Mutations in a nanobody modelled against ATP synthase CF1 epsilon subunit

The target was the ATP synthase CF1 epsilon subunit from Nitzschia.

Target sequence: MNINIYTAEKKTKTFNKIQKSILIKNNYNSLTIQNQHIPIVIKFLTINLFFESEENILKKNEFIEINNGFLFKSENEINFYCTNFEKKTEIYEEKK

Starting nanobody, numbered sequentially along the chain: QVQLVESGGGSVQAGGSLRLSCAASGSISSFDLFGWFRQAPGKEREGVAALITRSGATYYANSVKGRFTVSLDNAKNTVYLQMNSLKPEDTALYYCAAFRAGDDSGPISILKQYWGQGTQVTVSA

Co-folded model of the target and the binder:
């Protein structure tokens, strides 16, 4: 399964050979979408995208922030249409 | 009840043009986006074009960029797909779809989907 991210400014990013599932989350909610999930369309404001691929494109604690868009899941692809996106590193705050 | 009715399909020779229409029974402004999809014999249904209702932003599959244009006419409650420079590979059953959030939607919303019955486009060499 592949991920494609499109912006209105025609900036595009593709990730290949996604393993098992993707995770999208914000401060309050998370959703796991398995590769074999039936087709689904999701609207979102800001989400953080996490996945594993055979190419190891995201390091541990890295994610892609995707702003103001839509996710389309088909059988073989997940397409994001959004205002912008950026690779970020998860900030971990240790609680005692 | 939401109904979507496609029309404008038909047969055309390669290089020709067709305009598909998708008439909605409800207000077009109630939807978050519209999409055109197609399914060729023996293939999976694929996205062709999408239009975001609020912003008017449009998105296209790479195979149709520069040839197809999606548009919206709020007064006629209709979404169009203008197809130019048609190729035999464009032969498919074309579907209009509309998507909107439910009443309890939040920052992440699974959209309800509404589909037409499809209109056939056949492009001969």
């Amino acid at each position: 399964m592949n991920i494609n991210i499109y912006t209105a400014e025609k900036k595009t990013k593709t990730f290949n050979k996604i393993q098992k599932s993707i995770l999208i989350k914000n401060n309050y909610n998370s959703l796991t979408i398995q590769n074999q999930h039936i087709p689904i369309v999701i609207k979102f404001l800001t989400i953080n995208l996490f996945f594993e691929s055979e190419e190891n494109i995201l390091k541990k604690n890295e994610f892609i922030e995707i702003n103001n868009g839509f996710l389309f899941k088909s059988e073989n692809e997940i397409n994001f249409y959004c205002t912008n996106f950026e690779k970020k590193t998860e900030i971990y705050e240790e609680k005692k | 009840q939401v109904q979507l009715v496609e029309s404008g399909g038909g047969s055309v020779q390669a290089g020709g043009s067709l305009r598909l229409s998708c008439a909605a029974s409800g207000s077009i402004s109630s939807f978050d986006l519209f999409g055109w999809f197609r399914q060729a014999p023996g293939k999976e249904r694929e996205g062709v074009a999408a239009l975001i209702t609020r912003s008017g932003a449009t998105y296209y599959a790479n195979s149709v960029k520069g040839r197809f244009t999606v548009s919206l006419d709020n007064a006629k409650n209709t979404v169009y797909l203008q197809m130019n420079s048609l190729k035999p590979e464009d032969t498919a059953l074309y579907y209009c779809a509309a998507f909107r959030a439910g009443d309890d939607s939040g920052p992440i919303s699974i959209l309800k989907q509404y589909w037409g019955q499809g209109t056939q486009v056949t492009v001969s060499a």

All structures and binding effects reported here were predicted, and none was measured.

The first design, p.Ile110Gln in CDR3, was computed to be unfavorable. Binder Ile110 had rested against target Ile40, and the variant could not be placed reliably. A polar amide may have been a poor substitute for this hydrophobic contact in the starting loop.

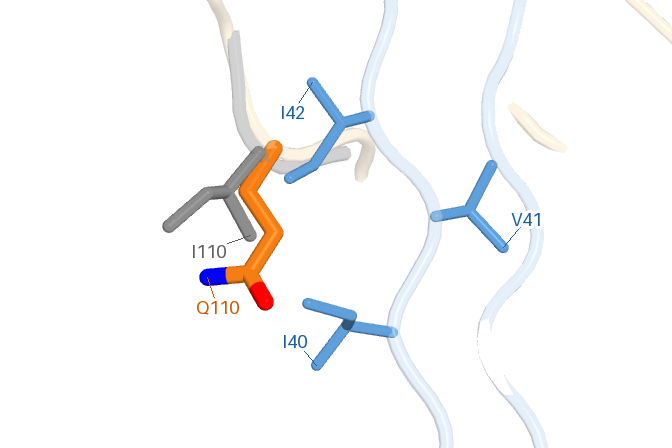
p.Ile110Gln near target Ile40, Val41 and Ile42, with the old side chain gray, the new one orange and target residues blue. Dashes in these pictures mark polar contacts in a single prediction; only those that persist from model to model count as bonds in the text.

With p.Ser109Val, the modelled interaction was essentially unchanged, and the starting nanobody remained the working design. Both serine and valine hydrogen-bonded to target Lys43 backbone to backbone, a bond that needs no side-chain hydroxyl.

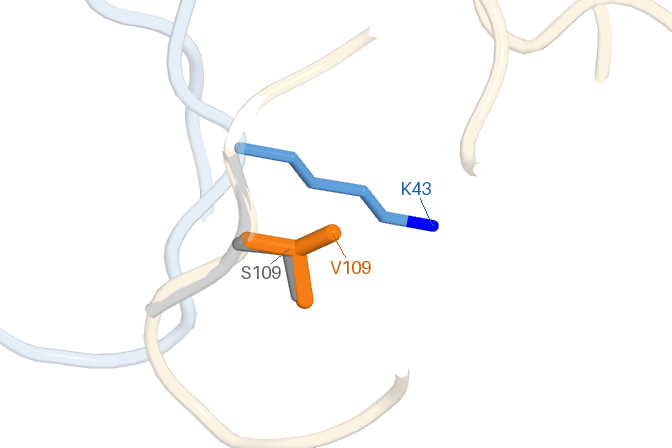
p.Ser109Val beside target Lys43.

The CDR2 pair p.Ile52Arg and p.Arg54Lys was also computed to be neutral and was not kept. Arg52 retained the isoleucine's contact with target Phe70 and added hydrogen bonds to target Asn68, without apparent benefit. Neither residue at binder position 54 engaged the target steadily.

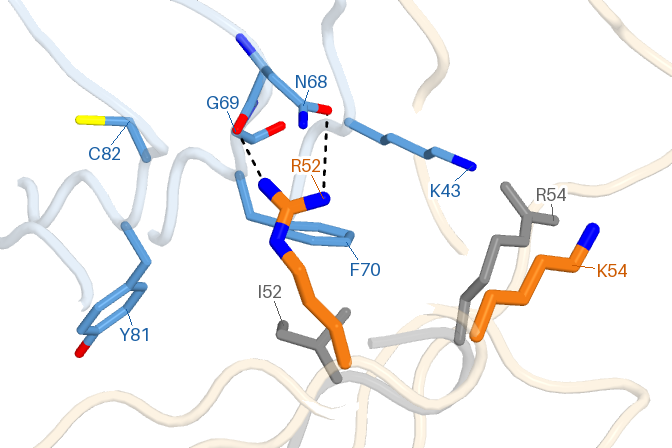
p.Ile52Arg and p.Arg54Lys, with target Asn68, Phe70 and Tyr81.

Combining p.Ser109Asp with p.Ile110Val weakened the modelled interaction. The original residues had bonded to the backbone of target Lys43 and touched target Ile40, respectively, but the variant had no dependable pose. Either the added charge or the shorter hydrophobic side chain could have been responsible.

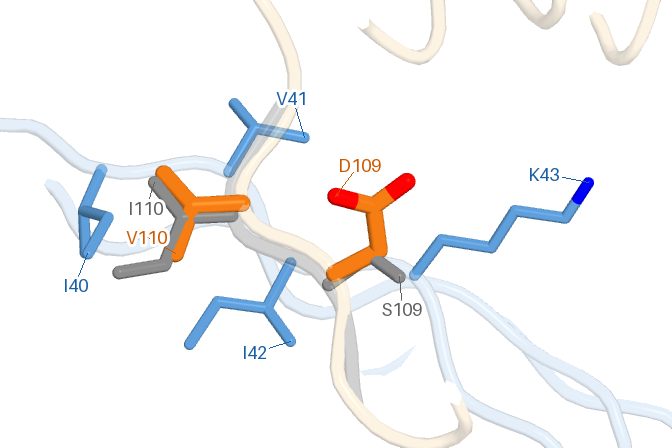
p.Ser109Asp and p.Ile110Val along target Ile40 to Lys43.

The pairing of p.Asp32Glu and p.Tyr59Gln was computed to be unfavorable. In CDR1, Glu32 preserved the salt bridge to target Lys43 and the contact with Phe70. In CDR2, Gln59 still touched target Tyr81, reached Tyr6 and replaced packing against Thr7 with a hydrogen bond to its backbone. Losing the aromatic ring may have been costly, though the mutations were not separated.

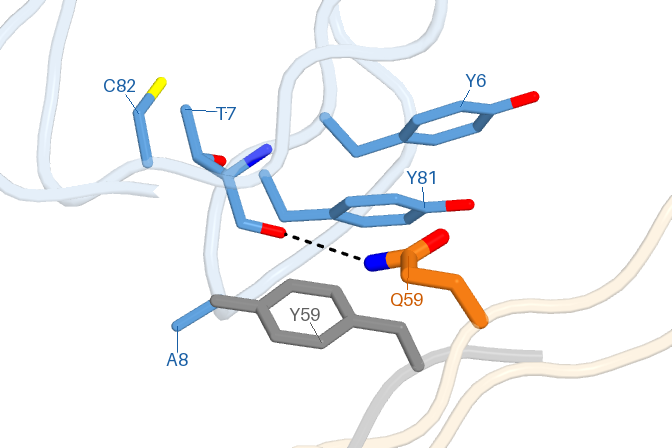
p.Tyr59Gln among target Tyr6, Thr7 and Tyr81.

The modelled interaction got stronger with p.Pro107Asp and p.Ser109Val, which together gave the new working design. These CDR3 positions kept their backbone bonds to target Leu45 and Lys43, so the contacts did not explain the gain. Because Val109 alone had been neutral, the result pointed to Asp107, by itself or in concert with the valine.

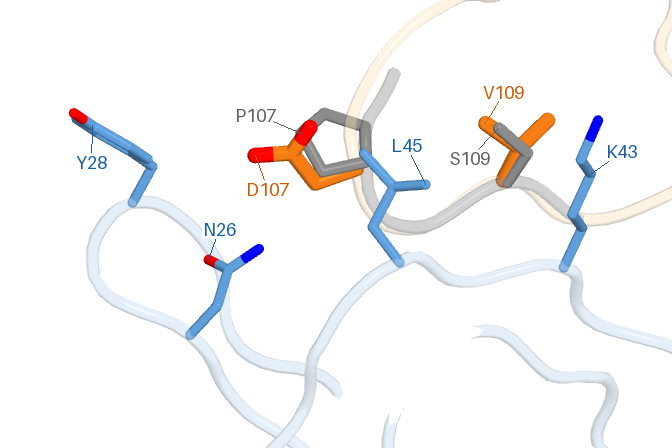
p.Pro107Asp and p.Ser109Val near target Asn26, Lys43 and Leu45.

Adding p.Ile108Phe and p.Gln113Ile was computed to be unfavorable. Binder Ile108 had touched target Ile47, whereas the phenylalanine also spread across Ile24, Asn26, Leu31, Ile42 and their neighbors. Ile113 packed against target Val41, which the glutamine had only grazed. The broader contact brought no advantage, for reasons that were unclear.

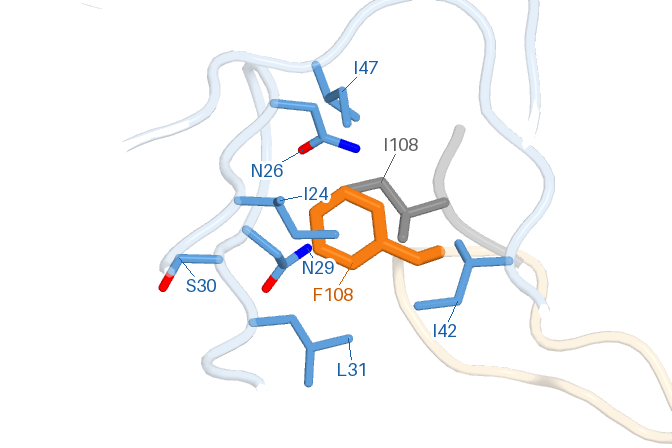
p.Ile108Phe among target Ile24, Asn26, Leu31, Ile42 and Ile47.

Together, p.Phe99Val and p.Ile108Leu strengthened the modelled interaction, and both entered the working design. Val99 in CDR3 maintained contact with target Val41 and Phe72. Leu108 left target Ile47 for Asn26 and Ile42 and formed a backbone bond with Lys43. Binder Leu33 and Ala50 gained contact with target Tyr81, binder Glu44 no longer lay close to the like-charged target Glu75, and Asp107 lost its backbone-to-backbone bond with Leu45. The nanobody may have settled into a closer fit, but neither mutation could be credited alone.

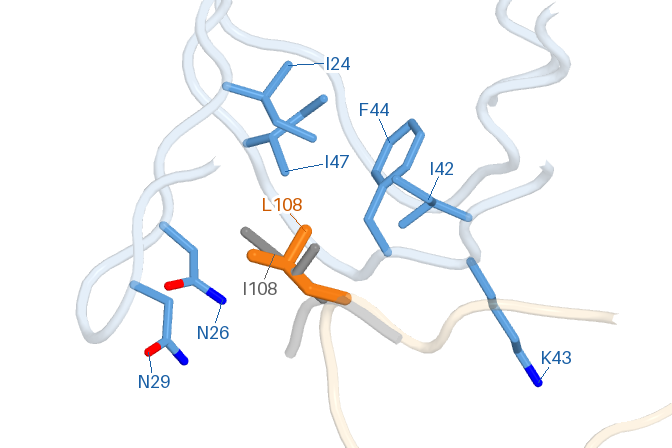
p.Ile108Leu near target Asn26, Ile42, Lys43 and Ile47.

The next design, p.Asp107Arg with p.Leu111Ile, was computed to be unfavorable. Binder Asp107 had been hydrogen-bonding to target Asn26 and the Leu45 backbone, whereas arginine lay against Tyr28 and Asn29. Ile111 kept its hold on target Val41 but lacked the leucine's contacts with Lys43 and Phe70. Binder residues 108 and 109 also lost their backbone bonds to Lys43, suggesting that the loop had partly peeled from this strand.

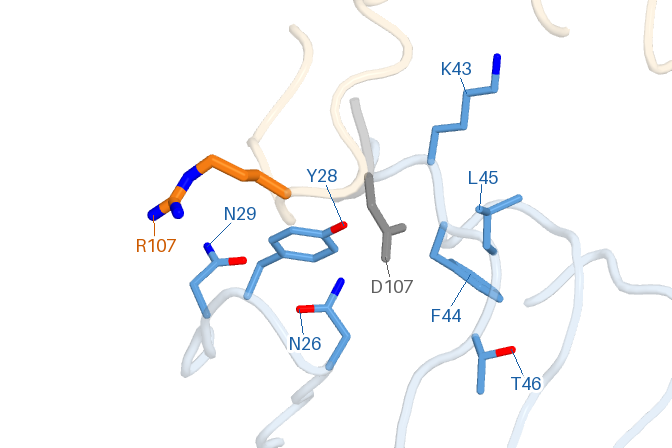
p.Asp107Arg near target Asn26, Tyr28, Asn29 and Leu45.

The single mutation p.Tyr59Glu made the modelled interaction much weaker. Binder Tyr59 had covered target Tyr6, Thr7, Ala8 and Tyr81, while glutamate reached only the tyrosines. Binder Ile52 also lost contact with target Phe70. This surface appeared to suit a broad aromatic ring far better than a carboxylate, which is costly to shield from water.

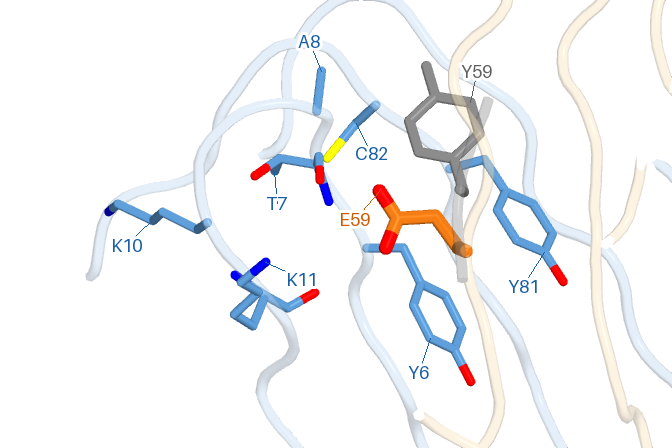
p.Tyr59Glu among target Tyr6, Thr7, Ala8 and Tyr81.

Introducing p.Asp32Met and p.Ile52Phe was computed to be strongly unfavorable. Both positions still touched target Phe70, and Phe52 also reached Tyr81, but binder Leu108 lost contact with target Ile42. Crowding around Phe70 or removal of the negative charge near target Lys43 might have contributed, although the contacts established neither.

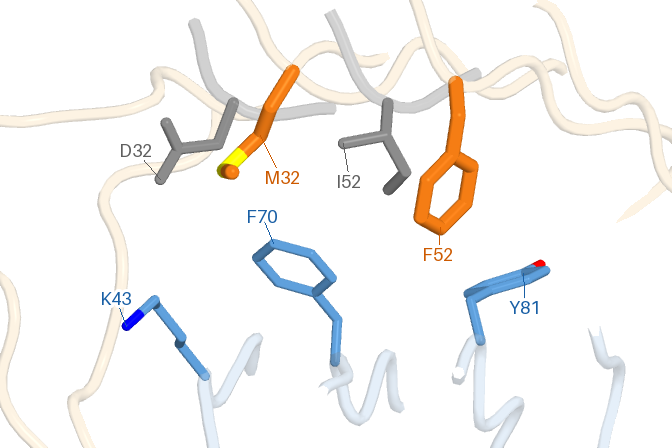
p.Asp32Met and p.Ile52Phe around target Lys43, Phe70 and Tyr81.

For p.Leu108Trp, the computed effect was negligible, and leucine was retained. The indole extended beyond target Asn26 and Ile42 to Ile24, Leu31, Ile47 and nearby residues. However, the backbone bond from position 108 to target Lys43 disappeared, as did binder Asp107's bond to Asn26. These losses may have offset the extra packing.

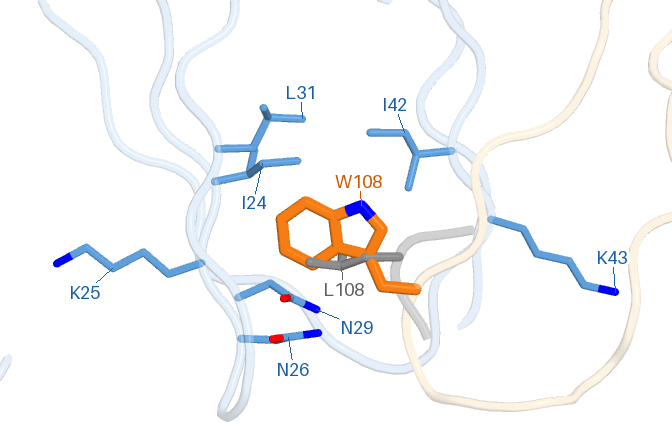
p.Leu108Trp among target Ile24, Asn26, Leu31 and Ile42.

Retested in the current working design, p.Ile110Gln left the modelled interaction about the same and was not adopted. Glutamine packed against target Ile40 as isoleucine had, although binder Asp107 and Leu108 lost bonds to the backbones of target Leu45 and Lys43. The contrast with the first design suggested that the intervening mutations had made the interface less dependent on Ile110.

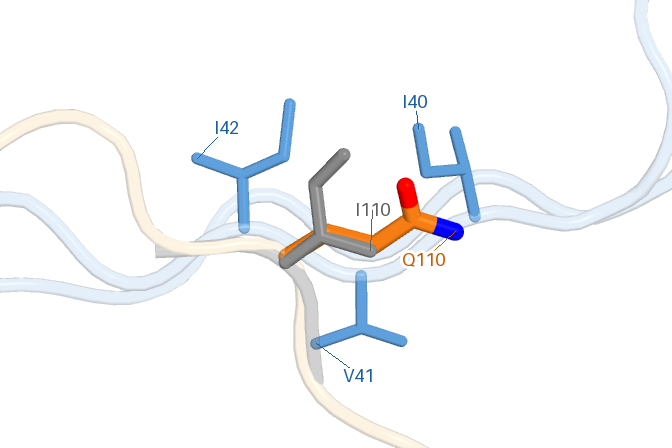
p.Ile110Gln beside target Ile40, Val41 and Ile42.

The mutation p.Val109Asp was computed to be unfavorable. Unlike valine, with its backbone bond to target Lys43, aspartate made no stable contact. The nanobody shifted, separating binder Asp32 from target Phe70 and binder Leu33 from Phe72 and Tyr81. Since serine and valine had both been tolerated, the charge was the likely difficulty.

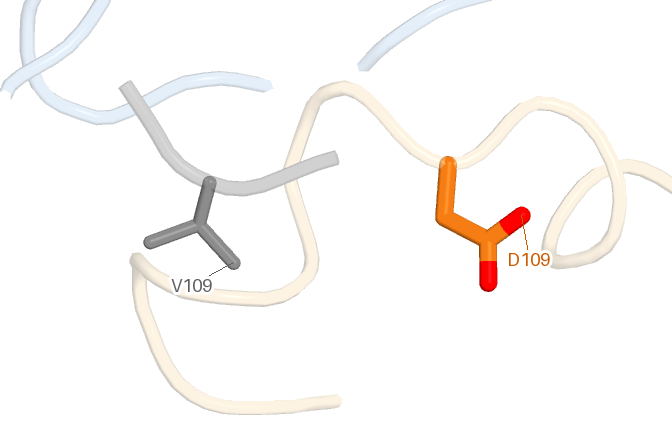
p.Val109Asp, with the old binder laid onto the new pose and no target residue near enough to draw.

With p.Tyr59Leu and p.Val109Trp, the modelled interaction got much weaker. No reliable pose emerged to show what replaced binder Tyr59's packing around target Tyr81 or Val109's bond to Lys43. Loss of the ring at 59 and excess bulk at 109 were both plausible causes.

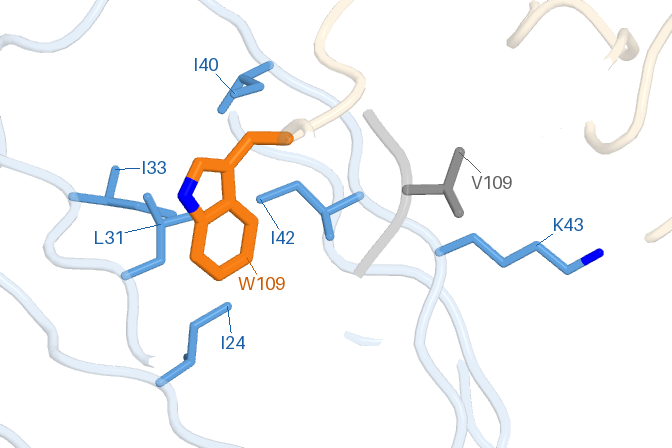
p.Val109Trp laid onto the earlier design's pose, near target Ile24, Leu31, Ile40 and Ile42.

The aromatic pair p.Leu108Phe and p.Leu111Tyr was computed to be unfavorable. Phe108 traded target Ile42 for residues including Ile24, Leu31 and Ile47, while Tyr111 kept the leucine's contacts with Val41, Lys43 and Phe70. Both backbone bonds survived. Binder Gln113 lost a bond to target Pro39, and binder Glu46 approached the like-charged target Glu77, possibly reflecting a less comfortable fit.

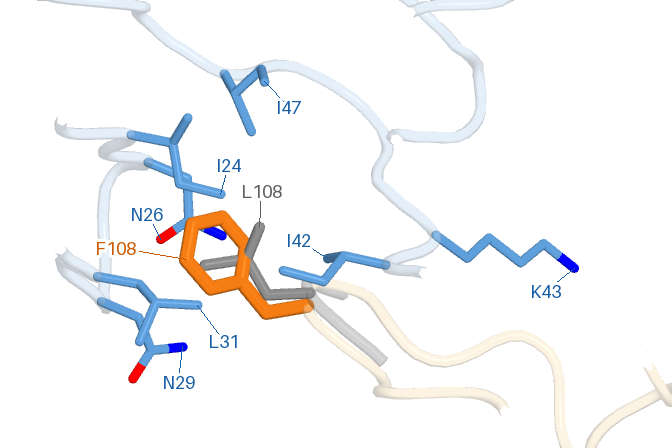
p.Leu108Phe among target Ile24, Asn26, Leu31, Ile42 and Ile47.

The conservative mutation p.Asp107Glu weakened the modelled interaction. Glutamate lay against target Tyr28 and lacked the aspartate's bonds to Asn26 and Leu45. As in the design containing Arg107, binder residues 108 and 109 lost their backbone bonds to target Lys43. Negative charge was therefore insufficient, and aspartate's shorter reach appeared to matter.

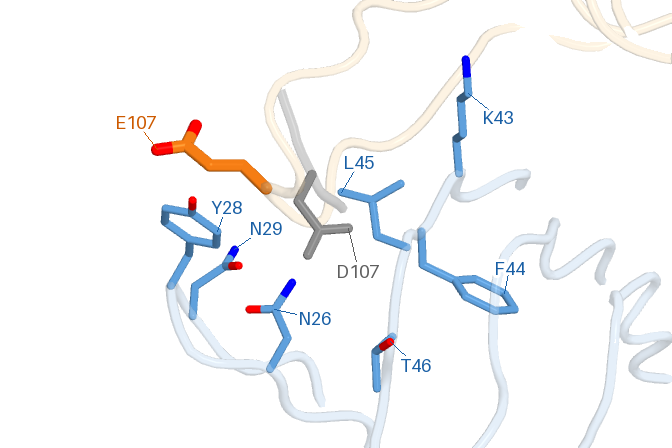
p.Asp107Glu near target Asn26, Tyr28 and Leu45.

In CDR1, p.Leu33Phe was computed to be unfavorable. The ring touched the same target residues as leucine, namely Phe70, Phe72 and Tyr81, while binder Glu46 again came close to target Glu77. The added bulk found no new partner and may have nudged the framework toward charge repulsion.

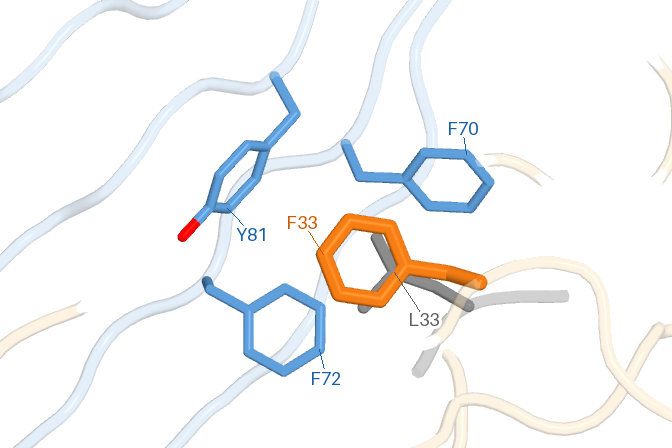
p.Leu33Phe against target Phe70, Phe72 and Tyr81.

The modelled interaction got stronger with p.Gln113Val, which joined the working design. Glutamine had touched target Pro39 and Val41 and hydrogen-bonded to the Pro39 backbone. Valine instead packed against Val41 and Phe72, and binder Arg45 gained a salt bridge to target Glu75, though binder Leu108 lost contact with Ile42. A compact nonpolar side chain probably suited this hydrophobic patch better than an amide.

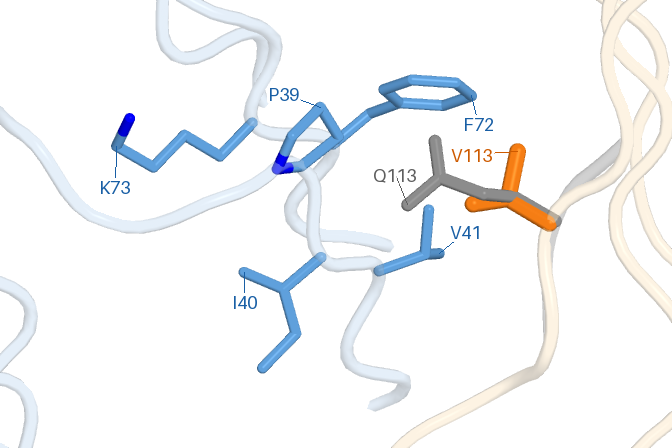
p.Gln113Val near target Pro39, Val41 and Phe72.

This was the best design overall, carrying p.Phe99Val, p.Pro107Asp, p.Ile108Leu, p.Ser109Val and p.Gln113Val. Its interface was modelled confidently, and its predicted interaction was much stronger than that of the starting nanobody.

Final sequence: QVQLVESGGGSVQAGGSLRLSCAASGSISSFDLFGWFRQAPGKEREGVAALITRSGATYYANSVKGRFTVSLDNAKNTVYLQMNSLKPEDTALYYCAAVRAGDDSGDLVILKVYWGQGTQVTVSA

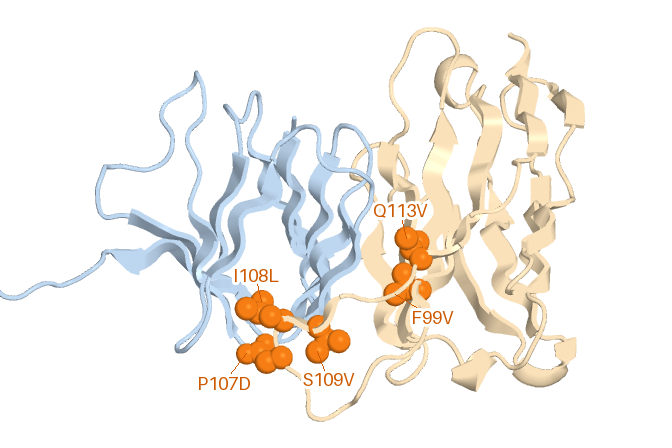
The final complex, with the target pale blue, the binder pale orange and side chains that differ from the start as orange spheres.

The predictions favored a binder whose CDR3 paired with the target strand from Val41 to Lys43, through the backbones of Leu108, Val109 and Leu111. They favored a short aspartate at binder position 107 to bond with target Asn26 and Leu45, and a small uncharged residue at 109. The hydrophobic face formed by target Val41, Phe70, Phe72 and Tyr81 was best met by modest aliphatic side chains, namely binder Leu33, Ile52, Val99, Leu111 and Val113. Binder Tyr59 supplied a ring against target Tyr6, Thr7 and Tyr81, and every design that replaced it fared worse. Salt bridges from binder Asp32 and Asp104 to target Lys43, and from Arg45 to Glu75, accompanied this packing. The changes to avoid, according to the predictions, were glutamate at 59 or 107, aspartate at 109 and phenylalanine at 33, while larger aromatic residues at 108 added contact without a computed gain.